# Fitting a nanobody to a bacterial PIN domain

A tryptophan stands out from one helix of our target, a bacterial PIN domain-containing protein. Its ring is the only aromatic side chain in a site of leucines, alanines, valines and scattered polar groups. What should a nanobody offer such a surface?

Target sequence: MKLLLDTHALLWWLSDNPTIREEAKKAIASADNLVFVSAVSAWEISMKRAMGKLTAPENISEALVANLFQPLPISVEHGEKVGKLPSYHKDPFDRMLIAQALSENLIVVTRDSQFAPYGLDILRA

Starting nanobody: QLQLVESGGGLVQAGGSMRLSCAASRNDDSILYGWHRQAPGKQRELVAKILGDSTNYADSVKGRFTISRDNTKNTVYLQMNSLKVEDTAVYYCAAGFRSGLTAYWGQGTQVTVSS

Modelled complex:
Amino acid sequence: MKLLLDTHALLWWLSDNPTIREEAKKAIASADNLVFVSAVSAWEISMKRAMGKLTAPENISEALVANLFQPLPISVEHGEKVGKLPSYHKDPFDRMLIAQALSENLIVVTRDSQFAPYGLDILRA
Amino acid sequence: QLQLVESGGGLVQAGGSMRLSCAASRNDDSILYGWHRQAPGKQRELVAKILGDSTNYADSVKGRFTISRDNTKNTVYLQMNSLKVEDTAVYYCAAGFRSGLTAYWGQGTQVTVSS
């Protein structure tokens, strides 16, 4: 499978949070799967950490390497697609994740029910 | 406390084969190993990964590259077949632990594919 972690799923994984569902944990841990982490999650984490609104690792890039996660850059095409999404989700970071998942045909690992109306393949975190 | 040393790089003609080796200072089944590469002017990318017997590959190398490990030698290999000029890069062995925050890198080895 090709998985895209939403920002919270990434942080729960990196903190070894026991509340993450076992099916999601097994899928993320499996070397048979490609696990992507978007640049938008690094952007969200960096901003919220700087504002004091989030506790998170300082070096997300190193954590991705340590876990053999693929970084997913944002393309111009991803940026243009965000504006065409229906208004079910309003958070600009999550809207970018939705656009990337649709464009790249990725399964989103999330607990956020607002991803579902977009017709995405979802693995519940 | 994990040291990685790559070897086996060099010059090869397009269509040829080459095997890279990564000697690790210790080995245990919890260690995630990957091969990354960085072509001139490009971002470093993960091309292959291994945990235990499970492997996965970037689409650009699938079917041509094979990652493997020899636990008796504490060594991870990358067998590269059907090499293309676009495979020219510095190849890095990297390691980490599941849910870990720290990555360990080798020094890198140059692979140059000539036409």
């Amino acid at each position: 499978m090709k998985l895209l972690l939403d920002t919270h799923a990434l942080l729960w994984w990196l903190s070894d949070n026991p509340t993450i569902r076992e099916e999601a944990k097994k899928a993320i841990a499996s070397a048979d799967n490609l696990v992507f982490v978007s640049a938008v999650s690094a952007w969200e984490i960096s901003m919220k950490r700087a504002m004091g609104k989030l506790t998170a690792p300082e070096n997300i890039s190193e954590a991705l390497v340590a876990n053999l996660f693929q970084p997913l850059p944002i393309s111009v095409e991803h940026g243009e697609k965000v504006g065409k999404l229906p208004s079910y989700h309003k958070d600009p970071f999550d809207r970018m994740l939705i656009a990337q998942a649709l464009s790249e045909n990725l399964i989103v690992v999330t607990r956020d029910s607002q991803f579902a109306p977009y017709g995405l393949d979802i693995l519940r975190a | 406390q994990l040291q990685l040393v790559e070897s086996g790089g060099g010059l090869v003609q397009a269509g040829g084969s080459m095997r890279l080796s990564c000697a690790a200072s210790r080995n245990d089944d919890s260690i995630l190993y990957g091969w990354h590469r960085q072509a001139p002017g490009k971002q470093r990318e993960l091309v292959a990964k291994i945990l235990g017997d499970s492997t996965n590959y970037a689409d650009s190398v699938k079917g041509r590259f094979t990652i493997s490990r020899d636990n008796t030698k504490n060594t991870v290999y990358l067998q590269m077949n059907s090499l293309k000029v676009e495979d020219t890069a510095v190849y890095y062995c990297a390691a980490g632990f599941r849910s870990g925050l720290t990555a360990y890198w080798g020094q890198g080895t140059q692979v140059t594919v000539s036409s």

All structures and outcomes here come from computation, and none from experiment. Residues are numbered sequentially along each chain, without an antibody numbering scheme. Each mutant is made from the best design so far and compared with it.

## 1. S54F and N56L

In the binder's CDR2 loop, Ser54 rests on target Ala31, while Asn56 touches target Leu34 and hydrogen-bonds to the backbone of Asp32. What happens when S54F and N56L make both hydrophobic?

The mutant is expected to be a much weaker binder, and it cannot be placed reliably on the target. Added bulk and the loss of a hydrogen-bonding amide may both contribute.

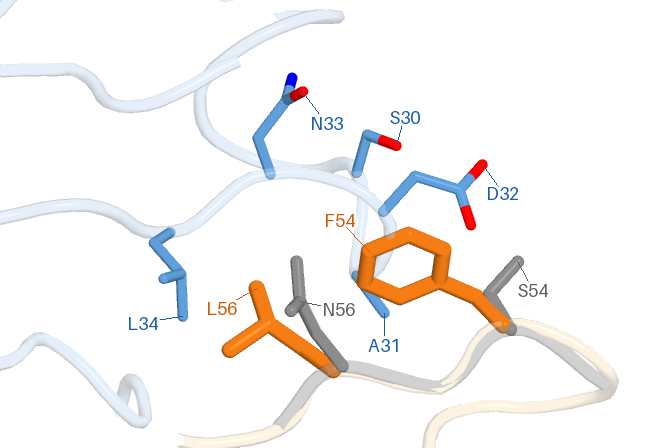
S54F and N56L laid onto the earlier pose near target Ala31, Asp32 and Leu34, with old side chains gray, new ones orange and target residues blue. In every panel, a dashed line is a polar contact in that particular model; only those that persist from model to model count as bonds in the text.

## 2. Y33G and T55K

Binder Tyr33 in CDR1 only grazes target Leu68, and binder Thr55 in CDR2 brushes target Ala31 and Asp32. How much can Y33G and T55K matter?

A far weaker binder is expected, with no dependable pose. Such light contacts do not explain this, though the tyrosine may support the nanobody's own structure.

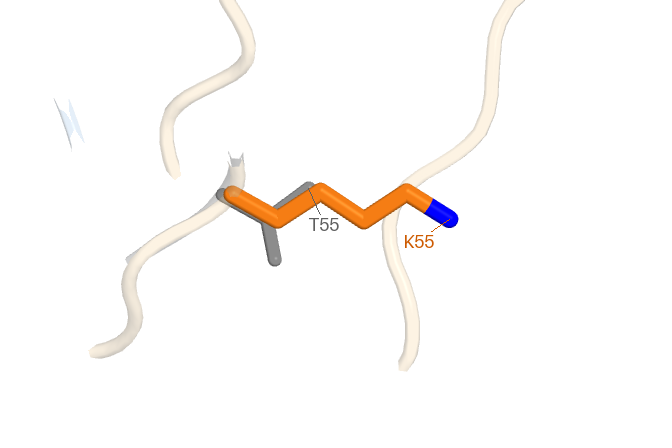
T55K, with no target residue close enough to draw.

## 3. I50L, L51G and F97R

In CDR2, Ile50 has no steady partner and Leu51 skims target Ala29 and Ala31. In CDR3, Phe97 grazes target Ala66 and Asn67. Where do I50L, L51G and F97R take us?

They give what is expected to be a much stronger binder, and all are carried forward. Binder Arg97 makes a backbone-to-backbone hydrogen bond with target Ala66, while Leu50 and Gly51 meet the target only lightly. The loops may settle more comfortably, but no single mutation can take the credit.

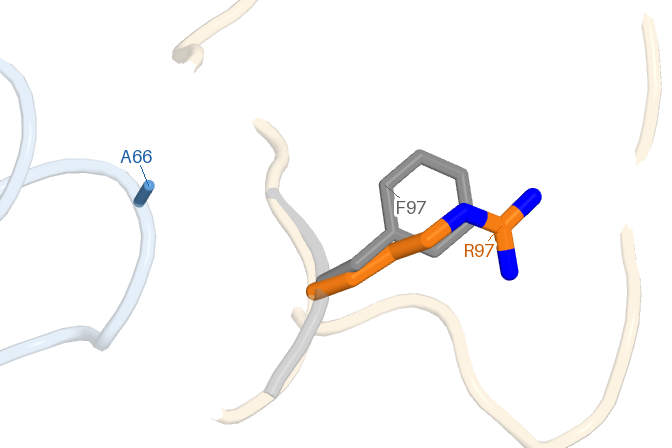
F97R beside target Ala66.

## 4. K49R, G96N and R97K

Lys49 in CDR2 lies against target Ala31 and Leu68 and hydrogen-bonds to the backbones of Asn33 and Leu68. Binder Gly96 brushes target Ala66, the partner of Arg97. K49R and R97K preserve charge, while G96N adds a side chain. What follows?

We expect a much weaker binder, and no clear pose emerges. Arginine's broad tip may not fit where lysine's does, or asparagine may crowd CDR3.

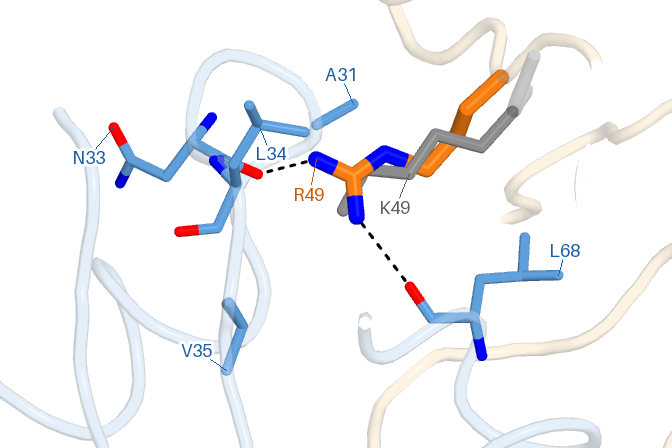
K49R among target Ala31, Asn33 and Leu68.

## 5. R97Y, G100S and A103V

The backbones of binder Arg97, Gly100 and Ala103 hydrogen-bond to target Ala66, Asn67 and Glu62, respectively. Ala103 also nestles against target Val65 and Ala66. How does CDR3 take R97Y, G100S and A103V?

This mutant is expected to bind far more weakly, and its placement is uncertain. Backbone bonds need a close approach, which larger side chains could obstruct.

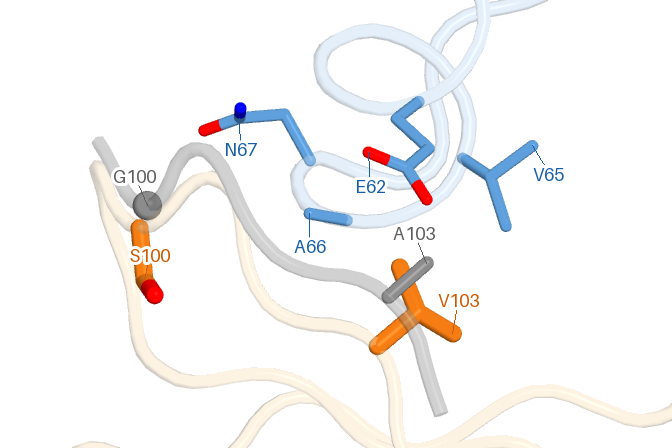
A103V and G100S near target Glu62, Val65, Ala66 and Asn67.

## 6. N56W and L101Y

Binder Asn56 meets target Asp32 and Leu34, and Leu101 in CDR3 sits on target Leu14 and Pro57. What do the aromatic rings of N56W and L101Y bring?

The expected result is a much weaker binder without a trustworthy pose. Either ring may be too large for its place.

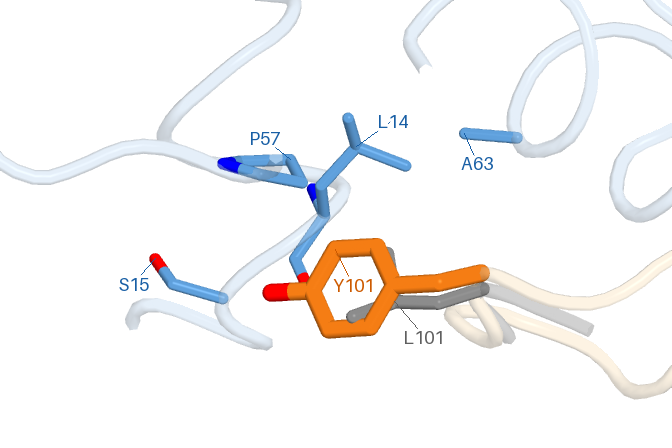
L101Y near target Leu14, Pro57 and Ala63.

## 7. S54K and S99G

Binder Ser54 now touches target Ala31 and hydrogen-bonds to Asp32. In CDR3, Ser99 bonds through its hydroxyl to the backbone of target Trp13, and through its own backbone to target Asn67. How do S54K and S99G balance out?

The mutant is expected to be a stronger binder and becomes the best design so far. Binder Lys54 lies along target Ala31 and Asp32, forming a salt bridge with the latter, while Gly99 keeps only the bond to target Asn67. The charge pair plausibly outweighs the lost hydroxyl.

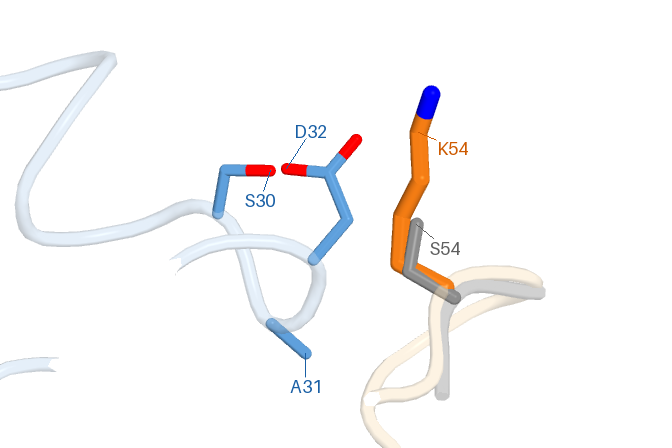
S54K beside target Ser30, Ala31 and Asp32.

## 8. G34H and R97K

Gly34 in CDR1 just reaches target Leu68, and binder Arg97 bonds to the backbone of target Ala66. What should we make of G34H with R97K?

Binding is expected to be much weaker. His34 does press on target Leu68, but Lys97 lacks the backbone bond. Binder Leu46 also loses its packing on target Leu68 and its bond to Gln70, and binder Lys49 leaves target Ala31. The histidine may displace its neighbours.

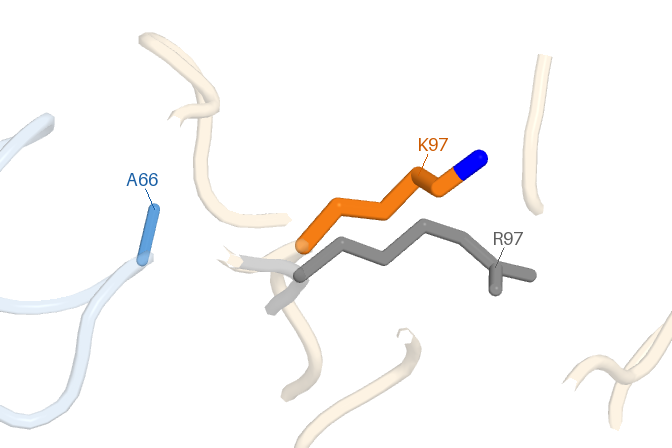
R97K beside target Ala66.

## 9. N56G and G99S

Binder Asn56 touches target Asp32 and Leu34 and bonds to the Asp32 backbone, while binder Gly99 bonds to target Asn67. What if N56G removes one side chain and G99S restores another?

A stronger binder is expected, and both mutations stay. Gly56 bonds backbone to backbone with target Ala31, and Ser99 regains target Trp13, although binder Leu46 loses its bond to target Gln70. Glycine may let CDR2 approach more closely. Since position 99 has changed in both directions in improved mutants, its own contribution is unclear.

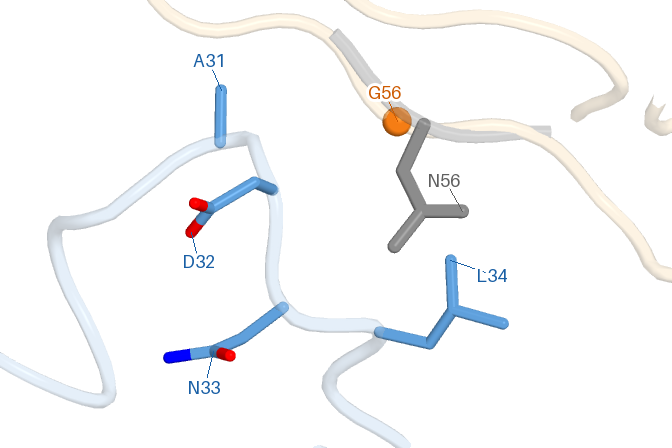
N56G near target Ala31, Asp32 and Leu34.

## 10. R98F, L101K and A103M

In CDR3, Arg98 leans on target Trp13, Leu101 on target Leu14 and Pro57, and Ala103 on target Val65 and Ala66. How do R98F, L101K and A103M compare?

Together they are expected to make a far weaker binder. Phe98 moves to target Ala29, Lys101 forms a salt bridge with target Asp16, and Met103 meets target Ala66 and Leu68 without the backbone bond to Glu62. The salt bridge apparently cannot repay the disrupted fit.

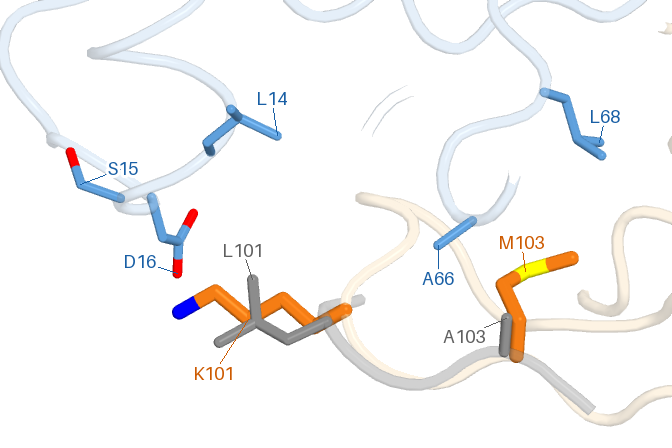
L101K and A103M near target Asp16, Ala66 and Leu68, with the old binder laid onto the new pose.

## 11. G34W, A58H and R98S

Binder Gly34 grazes target Leu68, Ala58 in CDR2 has no lasting contact, and Arg98 rests on target Trp13. What comes of G34W, A58H and R98S?

We expect a much weaker binder, for which no pose is convincing. Tryptophan may be too bulky at position 34, as histidine may have been, and serine offers little surface to the target's ring.

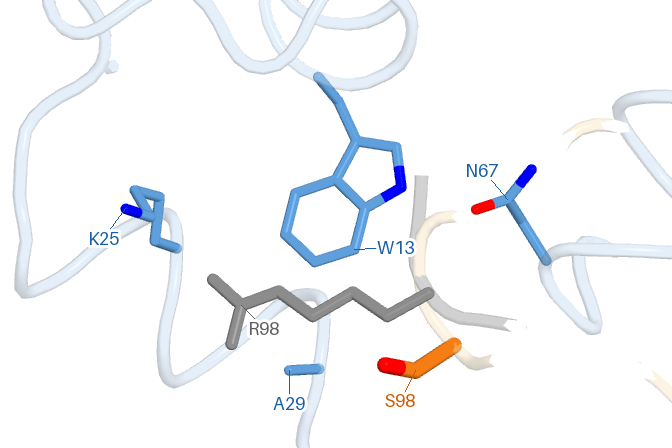
R98S near target Trp13, Ala29 and Asn67.

## 12. G34W, K54M and G56M

Binder Lys54 now simply rests on target Ala31, whose backbone bonds to binder Gly56. What if K54M and G56M accompany G34W, which again replaces the glycine beside target Leu68?

This too is expected to be a far weaker binder, with no reliable placement. G34W is a shared suspect, but the methionines could also disturb CDR2.

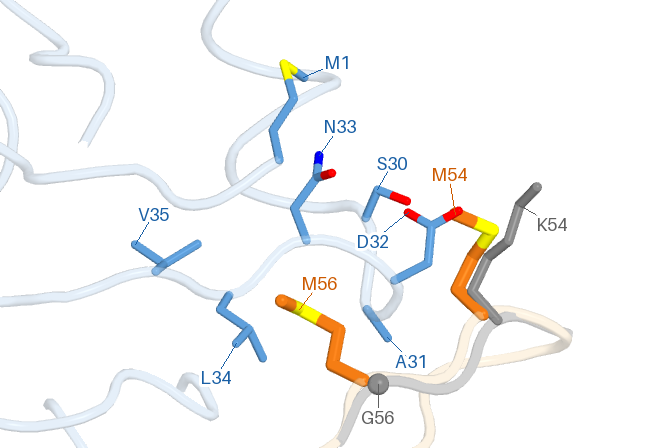
K54M and G56M laid onto the earlier pose near target Ala31, Asp32 and Leu34.

## 13. R97D and G100S

Binder Arg97 and Gly100 hold target Ala66 and Asn67 through backbone atoms. Do the side-chain changes R97D and G100S make a difference?

They do: the mutant is expected to be a weaker binder. Neither backbone bond survives, and binder Ser99 loses its bond to target Trp13, despite some new contacts elsewhere. Side chains influence backbone shape, so the loop has probably shifted.

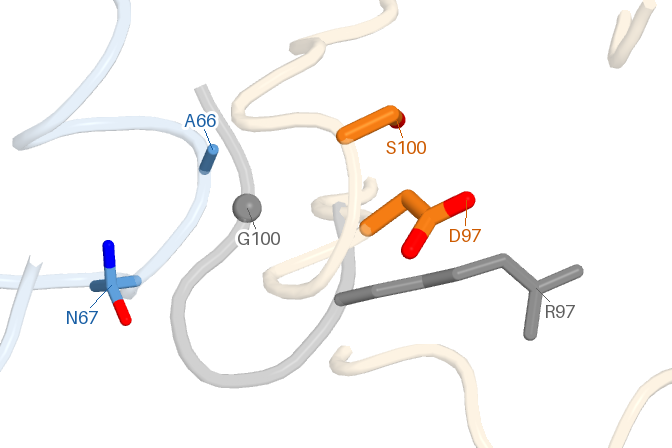
G100S and R97D beside target Ala66 and Asn67.

## 14. R98D and G100F

R98D reverses the charge of the binder residue on target Trp13, and G100F puts a ring on the glycine bonded to target Asn67. Which way does binding move?

It is expected to become much weaker. Phe100 keeps the bond and spreads over target Trp13, Leu14, Asp16 and Asn67, but Asp98 has no steady contact and binder Arg97 loses its bond to target Ala66. The new packing seems to come at the expense of the surrounding loop.

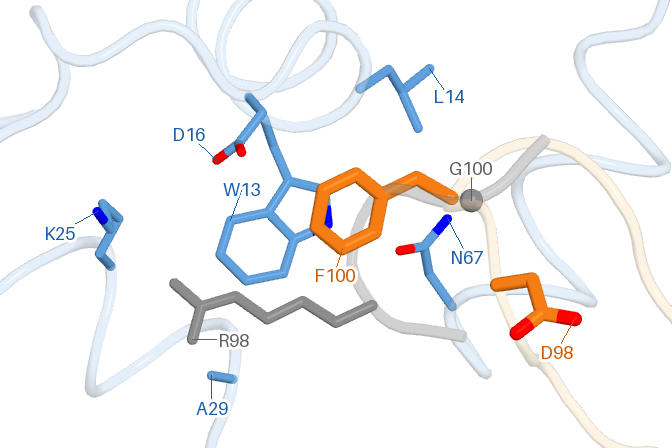
G100F and R98D near target Trp13, Leu14, Asp16 and Asn67.

## 15. K49I and A94Y

Binder Lys49 bonds to the target backbone at Asn33 and Leu68, while Ala94 at the base of CDR3 skims target Val65. What is the effect of K49I and A94Y?

A much weaker binder is expected, and it sits differently. Ile49 touches target Leu68, and Tyr94 finds no steady partner. Isoleucine cannot make lysine's side-chain hydrogen bonds, which may help orient the nanobody.

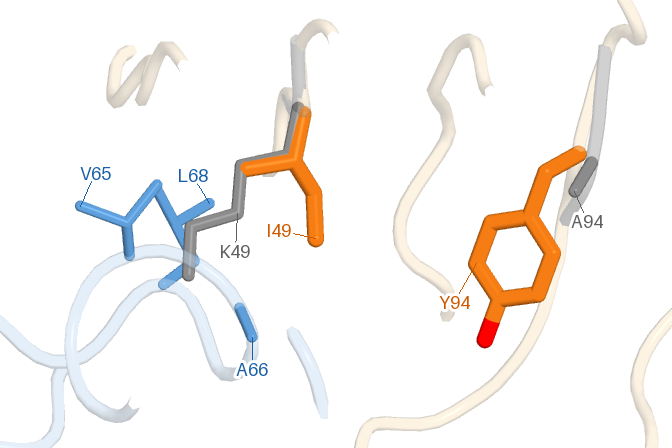
K49I and A94Y near target Val65, Ala66 and Leu68, with the old binder laid onto the new pose.

## 16. L32S, R98N and G100F

Leu32 in CDR1 covers target Asn67 and Leu68, while binder Arg98 and Gly100 engage target Trp13 and Asn67. How do L32S, R98N and G100F fare?

The mutant is expected to be a weaker binder. Asn98 stays on target Trp13 and Phe100 keeps its backbone bond, but Ser32 scarcely reaches target Leu68. The drop is smaller than in mutant 14, perhaps because neutral asparagine suits position 98 better than aspartate.

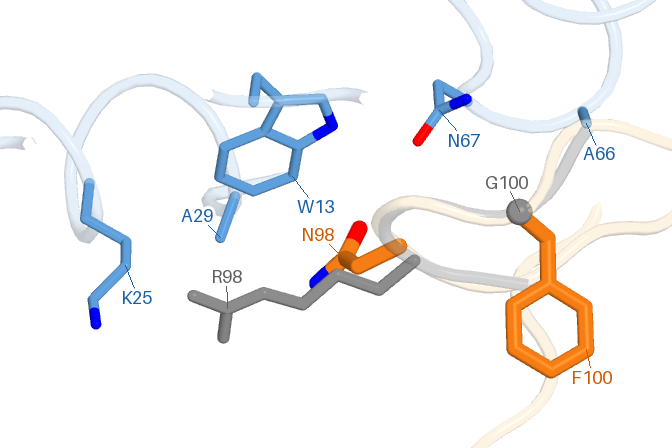
G100F and R98N near target Trp13, Ala66 and Asn67.

## 17. K54H and R97L

Binder Lys54 rests on target Ala31, and Arg97 bonds to target Ala66. What happens when K54H and R97L replace these positive side chains?

We expect a far weaker binder. His54 touches target Ala31 and hydrogen-bonds to Asp32, yet Leu97 only brushes target Ala66 and Asn67. The missing backbone bond, also absent with lysine and aspartate here, is a likely contributor.

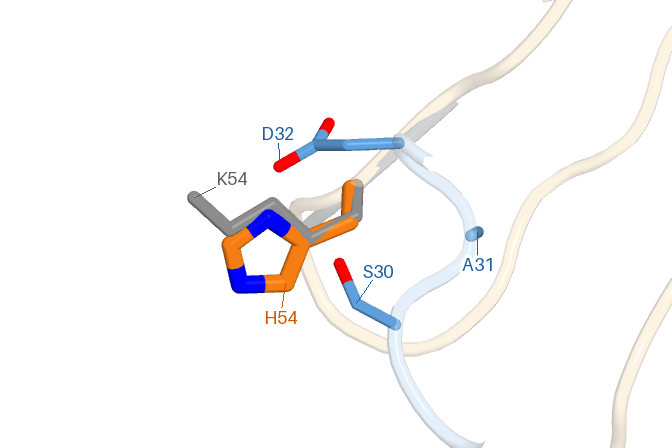
K54H beside target Ser30, Ala31 and Asp32.

## 18. L50F, G56N and A103R

Binder Leu50 lightly touches target Ala31 and Leu68, Gly56 bonds to target Ala31, and Ala103 fits against target Glu62, Val65 and Ala66. What if L50F, G56N and A103R enlarge all three?

The result is expected to be a much weaker binder. Phe50 makes only glancing contact, Asn56 meets target Leu68, and Arg103 has no steady partner. Binder Leu32 and Leu46 lose target Leu68, and binder His36 loses target Val65, suggesting that the bulk pries the surfaces apart.

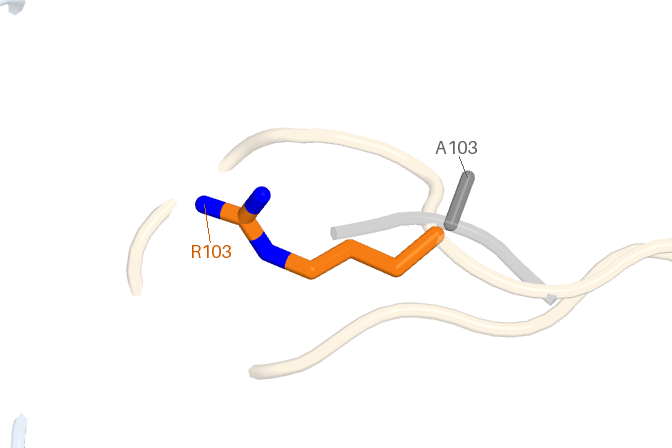
A103R, with the old binder laid onto the new pose and no target residue close enough to draw.

## 19. K49E, S99E and G100D

Binder Lys49 bonds to target Asn33 and Leu68, Ser99 to target Trp13 and Asn67, and Gly100 to target Asn67. How does the site receive the acids of K49E, S99E and G100D?

The mutant is expected to be a far weaker binder, in an altered pose. Glu49 lies on target Leu34, Glu99 grazes target Ala29, and Asp100 makes no lasting contact. Carboxylates cannot donate hydrogen bonds to backbone carbonyls, which probably explains part of the loss.

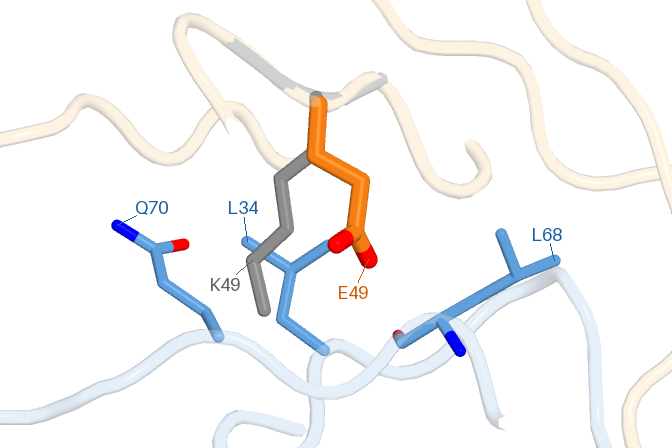
K49E near target Leu34, Leu68 and Gln70, with the old binder laid onto the new pose.

## What does this target want from a binder?

The best design overall is mutant 9, which carries I50L, L51G, S54K, N56G and F97R. It is expected to be a much stronger binder than the start, and its interface is predicted with confidence.

Final sequence: QLQLVESGGGLVQAGGSMRLSCAASRNDDSILYGWHRQAPGKQRELVAKLGGDKTGYADSVKGRFTISRDNTKNTVYLQMNSLKVEDTAVYYCAAGRRSGLTAYWGQGTQVTVSS

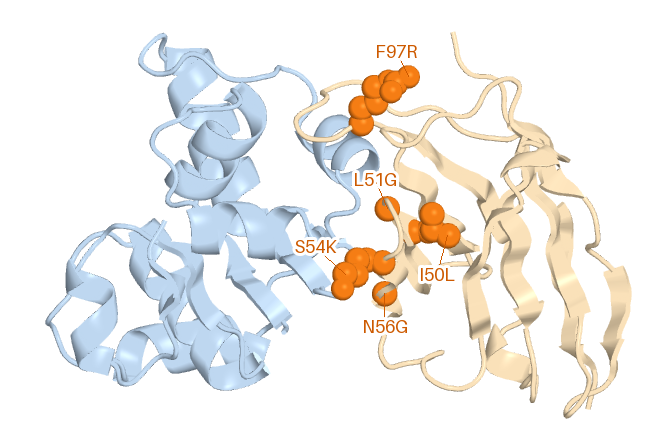
The final complex, with the target pale blue, the binder pale orange and side chains that differ from the start as orange spheres.

Because every mutant combines mutations, preferences at single positions remain inferences. The predictions favor a CDR3 whose backbone lies close to the target helix bearing Glu62, Ala66 and Asn67, with arginine at binder position 97, serine or glycine at 99, glycine at 100 and alanine at 103. Binder Arg98 offers a long side chain to target Trp13, and Leu101 gives target Leu14 and Pro57 a hydrophobic partner.

In CDR2, they favor Lys49 as a hydrogen-bond donor to the target backbone, with Lys54 and Gly56 beside target Ala31. Around these, binder Leu32 and framework Leu46 cover target Leu68, framework His36 and Trp105 cover target Val65, and framework Asp59 pairs with target Lys2.

The predictions disfavor bulk at binder positions 34, 56, 100 and 103, acids at 97 through 100, and replacement of Lys49 or Arg97. Above all, they favor side chains that leave the close backbone fit intact.